The target is a bacterial acetyltransferase of the GNAT family: MKARIAIATSISEINNCFPVMKELRSHLEIADFVERVERQQQLFNYQLAYLQVDEIVRAVAGFRISESLAWDKFMYVDDLVSSSDNRSQGYGAELFNWLLEYARAENCQQLNLDSGVQRFAAHRFYLRQRMEISSHHFTLHL

The starting design is a 65-residue minibinder: MTPEERFVLRGYELYASKSPYRKLVMEQYLKAVRRAGSAARRARVVRHFRRYLAADGLPDPPDDR

This is the structural model for those sequences.
């Protein structure tokens, strides 16, 4: 079956992304997810992409395109997750490659993300995509 | 069972078997309405459930009659 990748623009598409997104953002409840996606789409340049096979969402990515003095125009990937039911199917890599092509088409100079230090499988995946470990992430809880 | 939970459950029973993706989404709404800790939270879950049904062209589940 061939995968279809698209940006979620309707309420139905946003809802369909939640079962997969919850695997990464397990603290979220579906009504909160929908409200926060809509708010971020309206106010913070957030876009939600999904990979679908047989009308079921198998992988999702939340991302935004922005600019900074340090990075010029860039894509930041907030979220990237594929369904645990389909991990061996390569859907995460397929969606990641779509993000790269999208970023290139938008003339981004780089694609950036942060991955929690405990997410070893994700780290291996990003290194396989030839990403570099380029800086330390620092958090101060307020 | 609260009226909010009954409403979401009725929608699940009526619509979930018609499509695999509806089943997945509606299961999440059912979990959410059951886990909601207040009447305000339950009402919010139902509002979003109604929006989801409407976006898919699905009428609200019928009342208990």
């Amino acid at each position: 079956m061939k995968a279809r990748i698209a940006i979620a623009t309707s309420i139905s598409e946003i809802n369909n992304c939640f079962p997969v997104m919850k695997e990464l953002r397990s603290h979220l409840e579906i009504a909160d997810f929908v409200e926060r996606v809509e708010r971020q789409q309206q106010l913070f340049n957030y876009q939600l992409a999904y990979l679908q096979v047989d009308e079921i969402v198998r992988a999702v990515a939340g991302f935004r395109i922005s600019e900074s003095l340090a990075w010029d125009k860039f894509m930041y990937v907030d979220d990237l997750v594929s369904s645990s039911d389909n991990r061996s199917q390569g859907y995460g890599a397929e969606l990641f490659n779509w993000l790269l092509e999208y970023a290139r088409a938008e003339n981004c100079q780089q694609l950036n993300l942060d991955s929690g230090v405990q997410r070893f499988a994700a780290h291996r995946f990003y290194l396989r995509q030839r990403m570099e470990i380029s800086s330390h992430h620092f958090t101060l809880h307020l | 069972m609260t009226p909010e939970e009954r409403f979401v459950l009725r929608g699940y029973e009526l619509y979930a078997s018609k499509s695999p993706y509806r089943k997945l989404v509606m299961e999440q709404y059912l979990k959410a309405v059951r886990r909601a800790g207040s009447a305000a939270r339950r009402a919010r879950v139902v509002r979003h459930f109604r929006r989801y049904l409407a976006a898919d062209g699905l009428p609200d589940p019928p009342d208990d009659r």

The binder's helices 2 and 3 meet a largely helical site. There the target offers nonpolar side chains (I11, F18, P19, I30, A31, V34), polar ones (S12, N15, N16), an acidic stretch (E29, D32, E35, E38) and basic K22, with E55 leading into strand residues I56 and V57.

All structures and binding effects here are computed predictions, not measurements. Residues belong to the binder unless marked as the target's, and mutations carry forward only when a mutant beats the running best, initially the starting design.

Y21 rests on target N16, A32 grazes target E29 and I30, and R51 touches target I11 while pairing with target E38. Is the binder predicted to bind better with Y21Q, A32K and R51I?

Prediction: No, far worse. No reliable binding position emerges. Losing the R51 salt bridge may contribute, but the three effects cannot be separated.

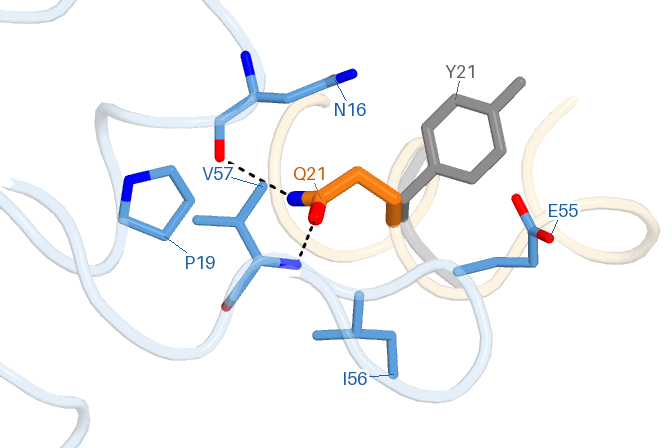
Y21Q near target N16, P19, I56 and V57, with the old side chain gray, the new one orange and target residues blue. Each close-up shows one of several predicted models, with close polar atoms joined by dashes; the text counts only contacts that most of the models share.

On helix 3, R41 has no steady partner, R44 forms salt bridges with target D32 and E35, and H48 lies against target A31, V34 and E35, hydrogen-bonding to the last. Which tag fits the R41N, R44Y, H48I mutant: better, worse or tie?

Prediction: Worse, by a wide margin. Y44 hydrogen-bonds to both acids and the target A31 backbone, while I48 keeps only the nonpolar partners. Neutral hydrogen bonds may be a poor substitute for arginine's charge.

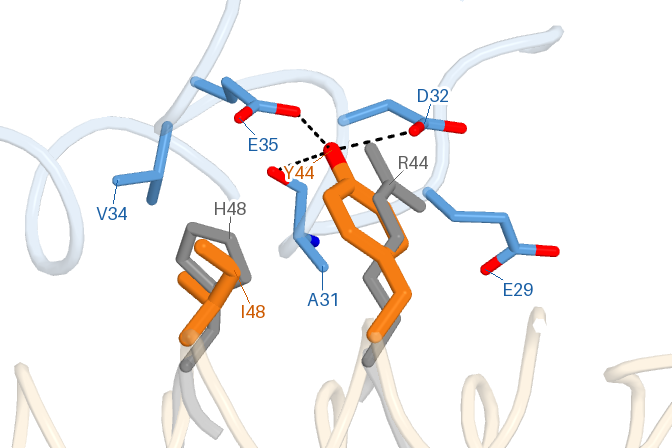
R44Y and H48I near target A31, D32, V34 and E35.

Y29 hydrogen-bonds to target N15 and leans on target I30, while V45 brushes target A31, also a partner of H48. Do Y29Q, V45I and H48L bring about stronger predicted binding?

Prediction: No, modelled binding weakens sharply, and the binder's placement is uncertain. Glutamine may be unable to supply tyrosine's combination of reach and broad packing surface.

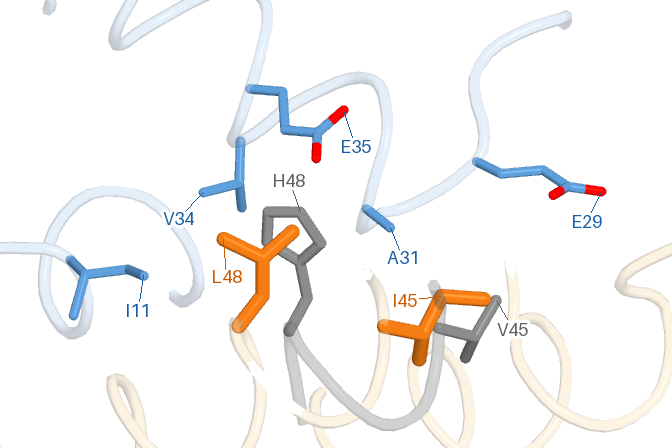
H48L and V45I near target A31, V34 and E35.

Q28, on helix 2, sits against target F18 and I30, the latter shared with Y29, and R44 faces the target's acids. Are Q28F, Y29L and R44K expected to leave binding better or worse?

Prediction: Far worse, with no dependable complex to inspect. Lysine preserves the charge at 44, so the cost may lie in arginine's lost geometry or the altered helix 2 packing.

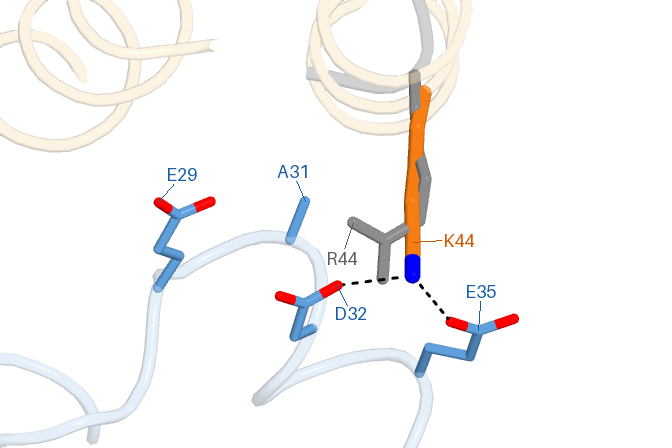
R44K near target D32 and E35.

P20 touches target I56, A32 lies near target E29, and R44 pairs with target D32 and E35. What is the expected outcome of P20S, A32E and R44P?

Prediction: Likely much impaired. The model finds no convincing arrangement. Proline may distort helix 3 while removing its salt bridges at this position, and glutamate at 32 could repel target E29.

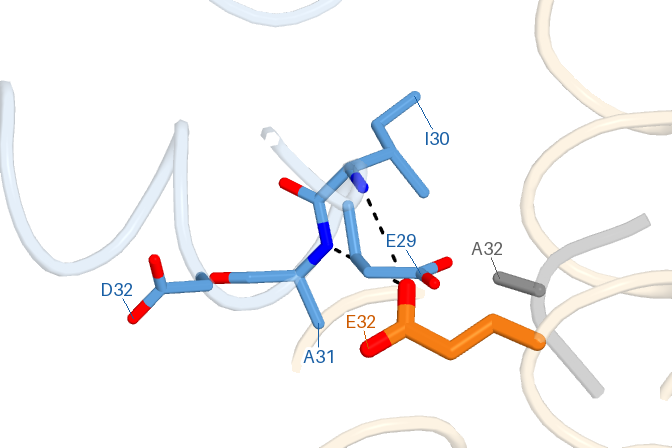
A32E near target E29 and I30.

L24 skims target P19 and I56, Q28 meets target F18 and I30, and Y29 bonds to target N15. Will L24K, Q28M and Y29W let the modelled binder engage more strongly?

Prediction: No, less strongly. K24 touches target P19, M28 target F18 and P19, and W29 target I30 and A31. Both position 29 and V25 lose hold of target N15, which may outweigh the new packing.

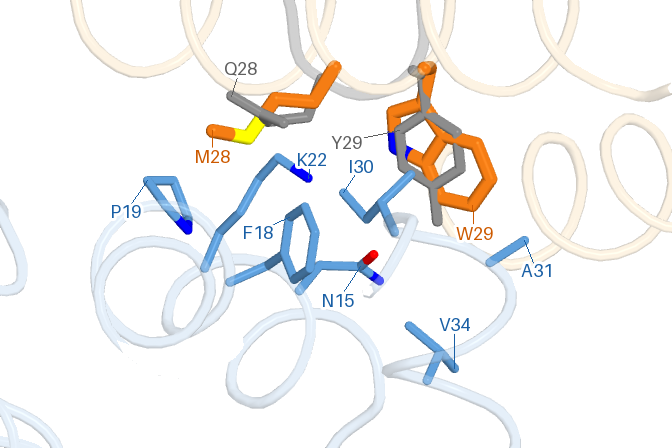
Q28M and Y29W near target N15, F18, P19 and I30.

R35 sits near the like-charged target K22, whereas R44 and R51 pair with target acids. Is the binder predicted to bind better with R35Y, R44M and R51E?

Prediction: No, worse. Y35 finds no steady partner, M44 rests on target A31 and D32, and E51 brings negative charge beside target E38. Relieving one repulsion probably cannot repay lost salt bridges and a new repulsion.

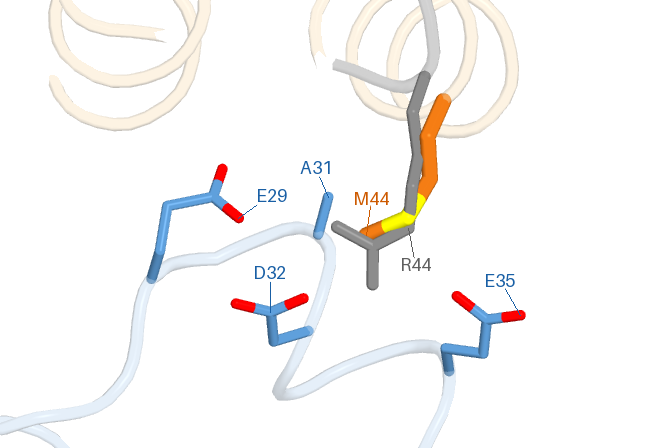
R44M near target A31, D32 and E35.

D56 hydrogen-bonds to target S12, H48 covers target A31, V34 and E35, and L24 just reaches target P19 and I56. Is the L24A, H48S, D56N mutant better, worse or a tie?

Prediction: Much worse. Without a trustworthy model of the complex, contacts cannot explain the loss.

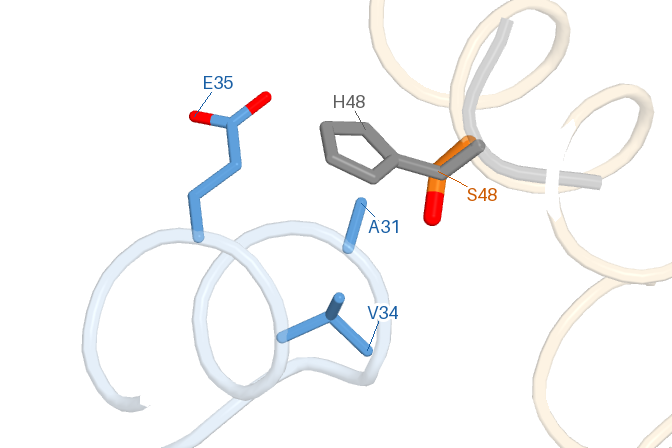
H48S near target A31, V34 and E35.

Y29 spans target N15 and I30, A32 borders target E29, and R51 pairs with target E38. Do Y29E, A32V and R51I produce stronger computed binding?

Prediction: No, computed binding falls steeply, and no clear docking emerges. Removing both an aromatic contact and a salt bridge plausibly loosens both helices from the site.

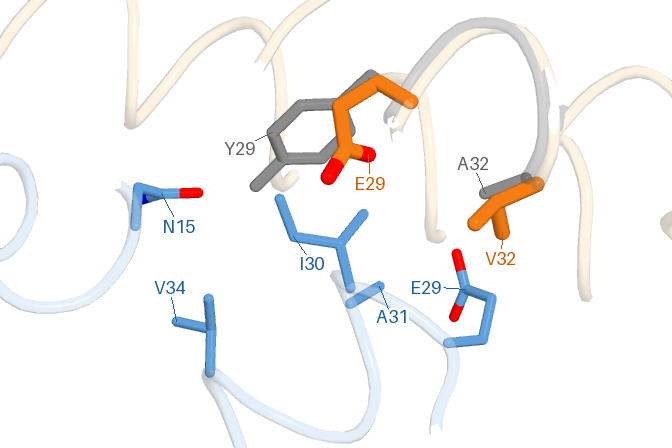
Y29E and A32V, laid onto the earlier design's pose, near target N15, E29 and I30.

On helix 3, Y52 lies against target N15 and D56 bonds to target S12, while on helix 2 L24 grazes target P19. Should L24I, Y52H and D56Y leave predicted binding better or worse?

Prediction: Far worse. The bound arrangement is unresolved. Histidine may cover target N15 less well, and tyrosine may be too large beside target S12.

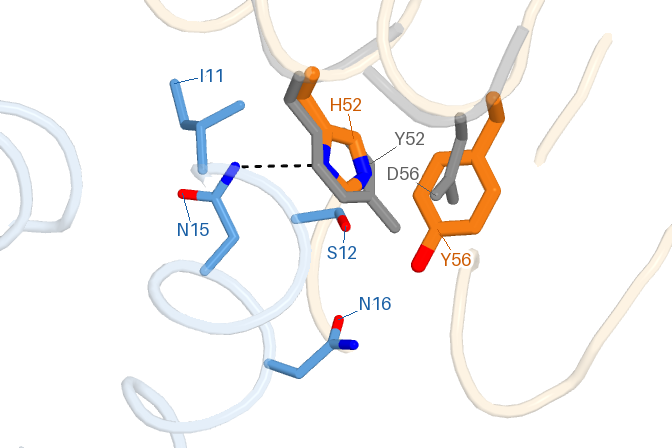
Y52H and D56Y near target I11, S12 and N15.

L24 makes only glancing contact and R41 nothing steady, while Y29 holds target N15 and I30. What outcome is expected from L24M, Y29Q and R41G?

Prediction: Likely severely impaired, with no credible placement. Losing Y29 again accompanies a decline, and glycine may also destabilize helix 3. The starting design remains the running best.

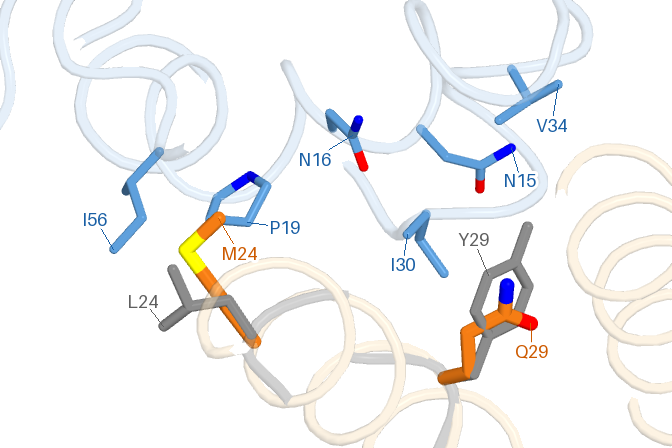
Y29Q and L24M, laid onto the earlier design's pose, near target N15, P19 and I30.

Y21 contacts target N16, Q28 contacts target F18 and I30, and H48 contacts target A31, V34 and E35. Will Y21Q, Q28A and H48S let the modelled binder engage more strongly?

Prediction: Yes, far more strongly, and this mutant becomes the running best. Q21 nestles against target N16 and V57 and hydrogen-bonds to the backbone of each. A28 retains target F18 and I30, S48 touches only target A31, and R35 no longer sits close to target K22.

Glutamine's amide can both donate and accept hydrogen bonds, and smaller residues at 28 and 48 may let the helices settle better. Yet Y21Q and H48S each appear in an earlier losing mutant, so the credit belongs to the combination.

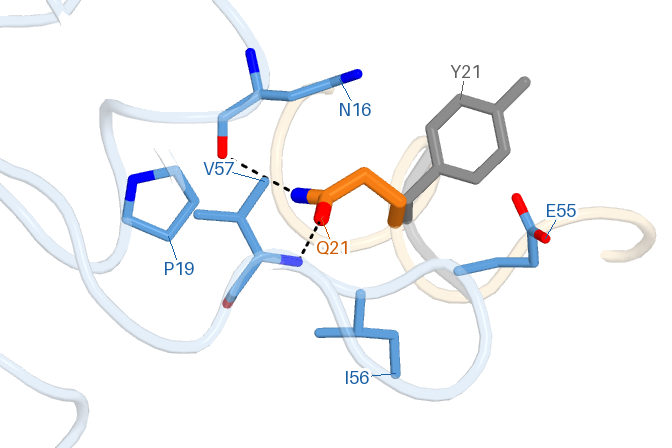
Y21Q near target N16, I56 and V57.

Q21 now links target N16 and V57, A32 skirts target E29 and I30, and A55 fits against target I11 and S12. Is the binder predicted to bind better with Q21H, A32L and A55Q?

Prediction: No, far worse. The model cannot place it reliably. Enlarging both alanines may crowd the interface, and histidine may miss the backbone bonds.

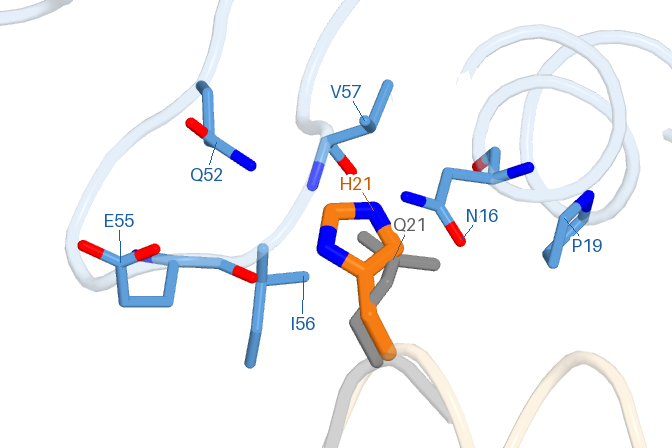
Q21H, laid onto the earlier design's pose, near target N16 and V57.

Q21 bonds to the target's backbone, A32 lightly touches target I30, and R44 pairs with target D32 and E35. Which tag suits Q21F, A32I and R44N: better, worse or tie?

Prediction: Worse, and greatly so. No well-defined complex emerges. Phenylalanine's ring cannot replace glutamine's hydrogen bonds, nor asparagine the salt bridges, so two anchors are probably lost.

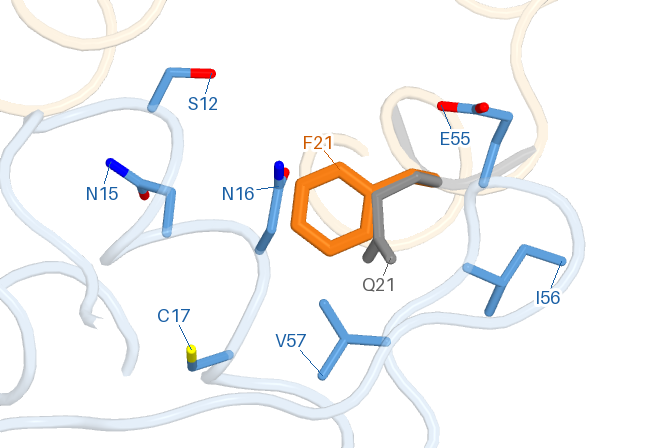
Q21F, laid onto the earlier design's pose, near target N16 and V57.

P20 rests on target I56, while V25 and Y52 both touch target N15. Do P20I, V25Q and Y52H bring about stronger predicted binding than the running best's?

Prediction: No, it weakens greatly, leaving the geometry in doubt. Disturbed packing around target N15 is one possible cause.

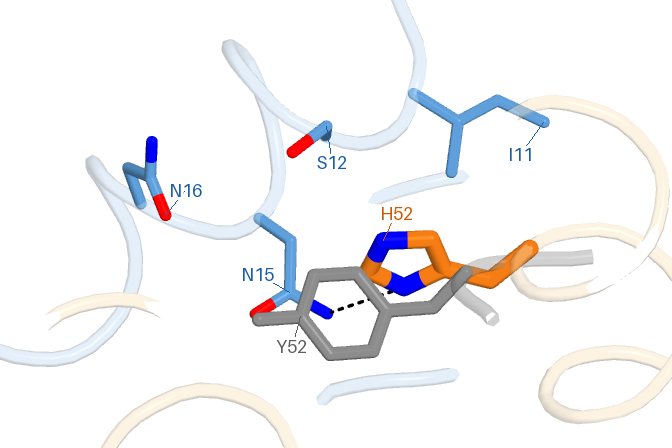
Y52H near target S12 and N15.

V25 touches target N15, R35 has no stable contact, and R44 bridges to target D32 and E35. Do V25Q, R35Y and R44H leave modelled binding better or worse?

Prediction: Worse. Q25 hydrogen-bonds to target N15, and H44 to target D32 and the target A31 backbone, while Y35 stays unengaged. The added bonds apparently fail to offset the lost salt bridges and Q21's lost packing against target V57.

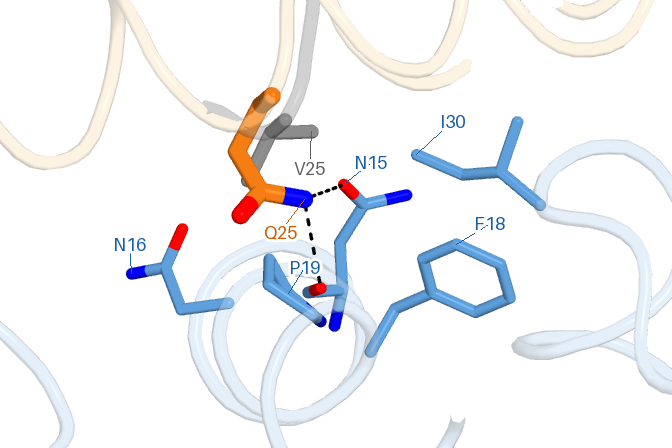
V25Q near target N15, N16 and P19.

Q21 bonds to target N16 and V57, A28 faces target F18 and I30, and V46 has no consistent target partner. What is the expected outcome of Q21L, A28E and V46I?

Prediction: Likely impaired. L21 touches target N16, E55 and V57 without hydrogen bonds, and I46 remains uninvolved. E28 gains a salt bridge to target K22, but the binder's K31 now approaches that same positive charge. The missing backbone bonds may matter more than the new pairing.

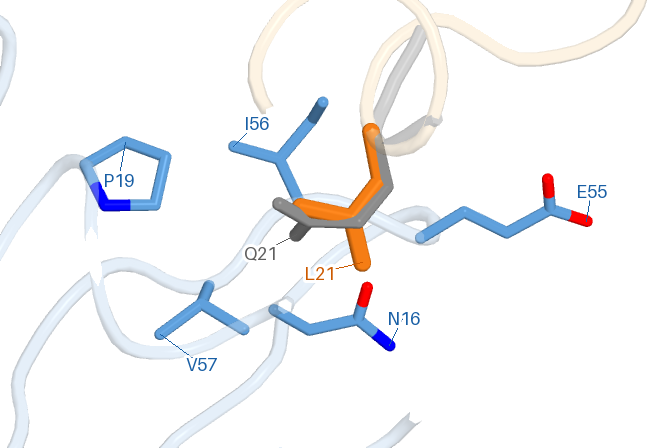
Q21L near target N16, E55 and V57.

A32 only brushes target E29 and I30, D56 hydrogen-bonds to target S12, and loop residue D63 has no steady contact. Will A32S, D56N and D63P let the modelled binder engage more strongly?

Prediction: Yes, more strongly, and all three join the running best. S32 hydrogen-bonds to target E29, N56 keeps the bond to target S12, and P63 stays unengaged. R35 gains a salt bridge to target E29, though it again nears target K22. Engaging that glutamate plausibly explains the gain, but no mutant isolates it.

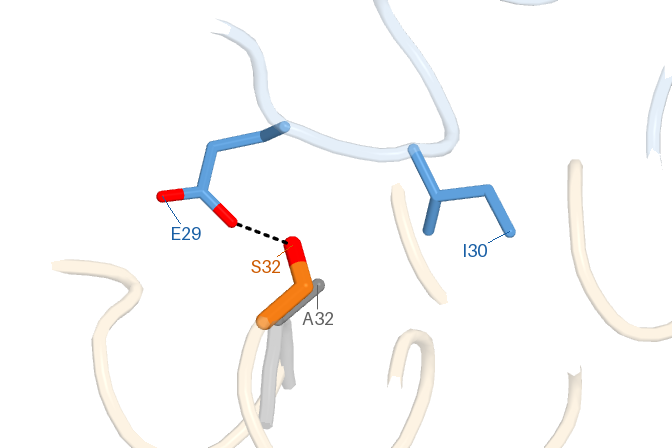
A32S near target E29 and I30.

The best design overall carries Y21Q, Q28A, A32S, H48S, D56N and D63P. It is predicted to bind far better than the start, with a confidently modelled interface: MTPEERFVLRGYELYASKSPQRKLVMEAYLKSVRRAGSAARRARVVRSFRRYLAANGLPDPPPDR

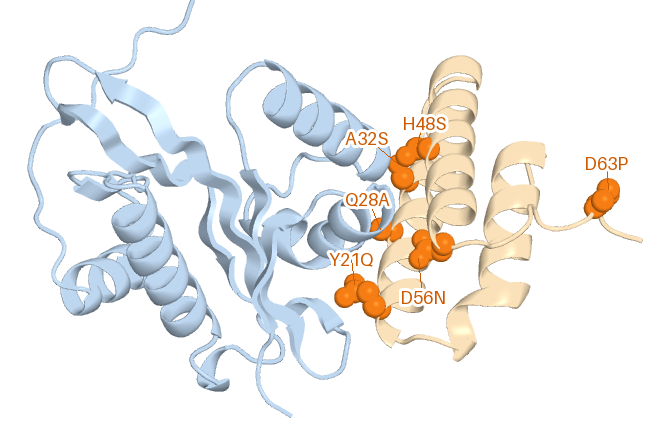
The final complex, with the target pale blue, the binder pale orange and side chains that differ from the start as orange spheres.

On helix 2, the predictions favor glutamine at 21 to bond with the backbone of target N16 and V57, alanine at 28 against target F18 and I30, and a small hydrogen-bond donor at 32 for target E29. They also favor keeping V25 and Y29 around target N15.

On helix 3, they favor arginines at 44 and 51 for target D32, E35 and E38, tyrosine at 52 against target N15, small residues at 48 and 55, and a compact polar partner for target S12 at 56.

Because mutations come in groups, each preference is an inference. Taken together, the predictions argue against bulk at 32, replacing Y29 or Y52, placing negative charge beside the target's acids, and trading the arginines' salt bridges for neutral contacts.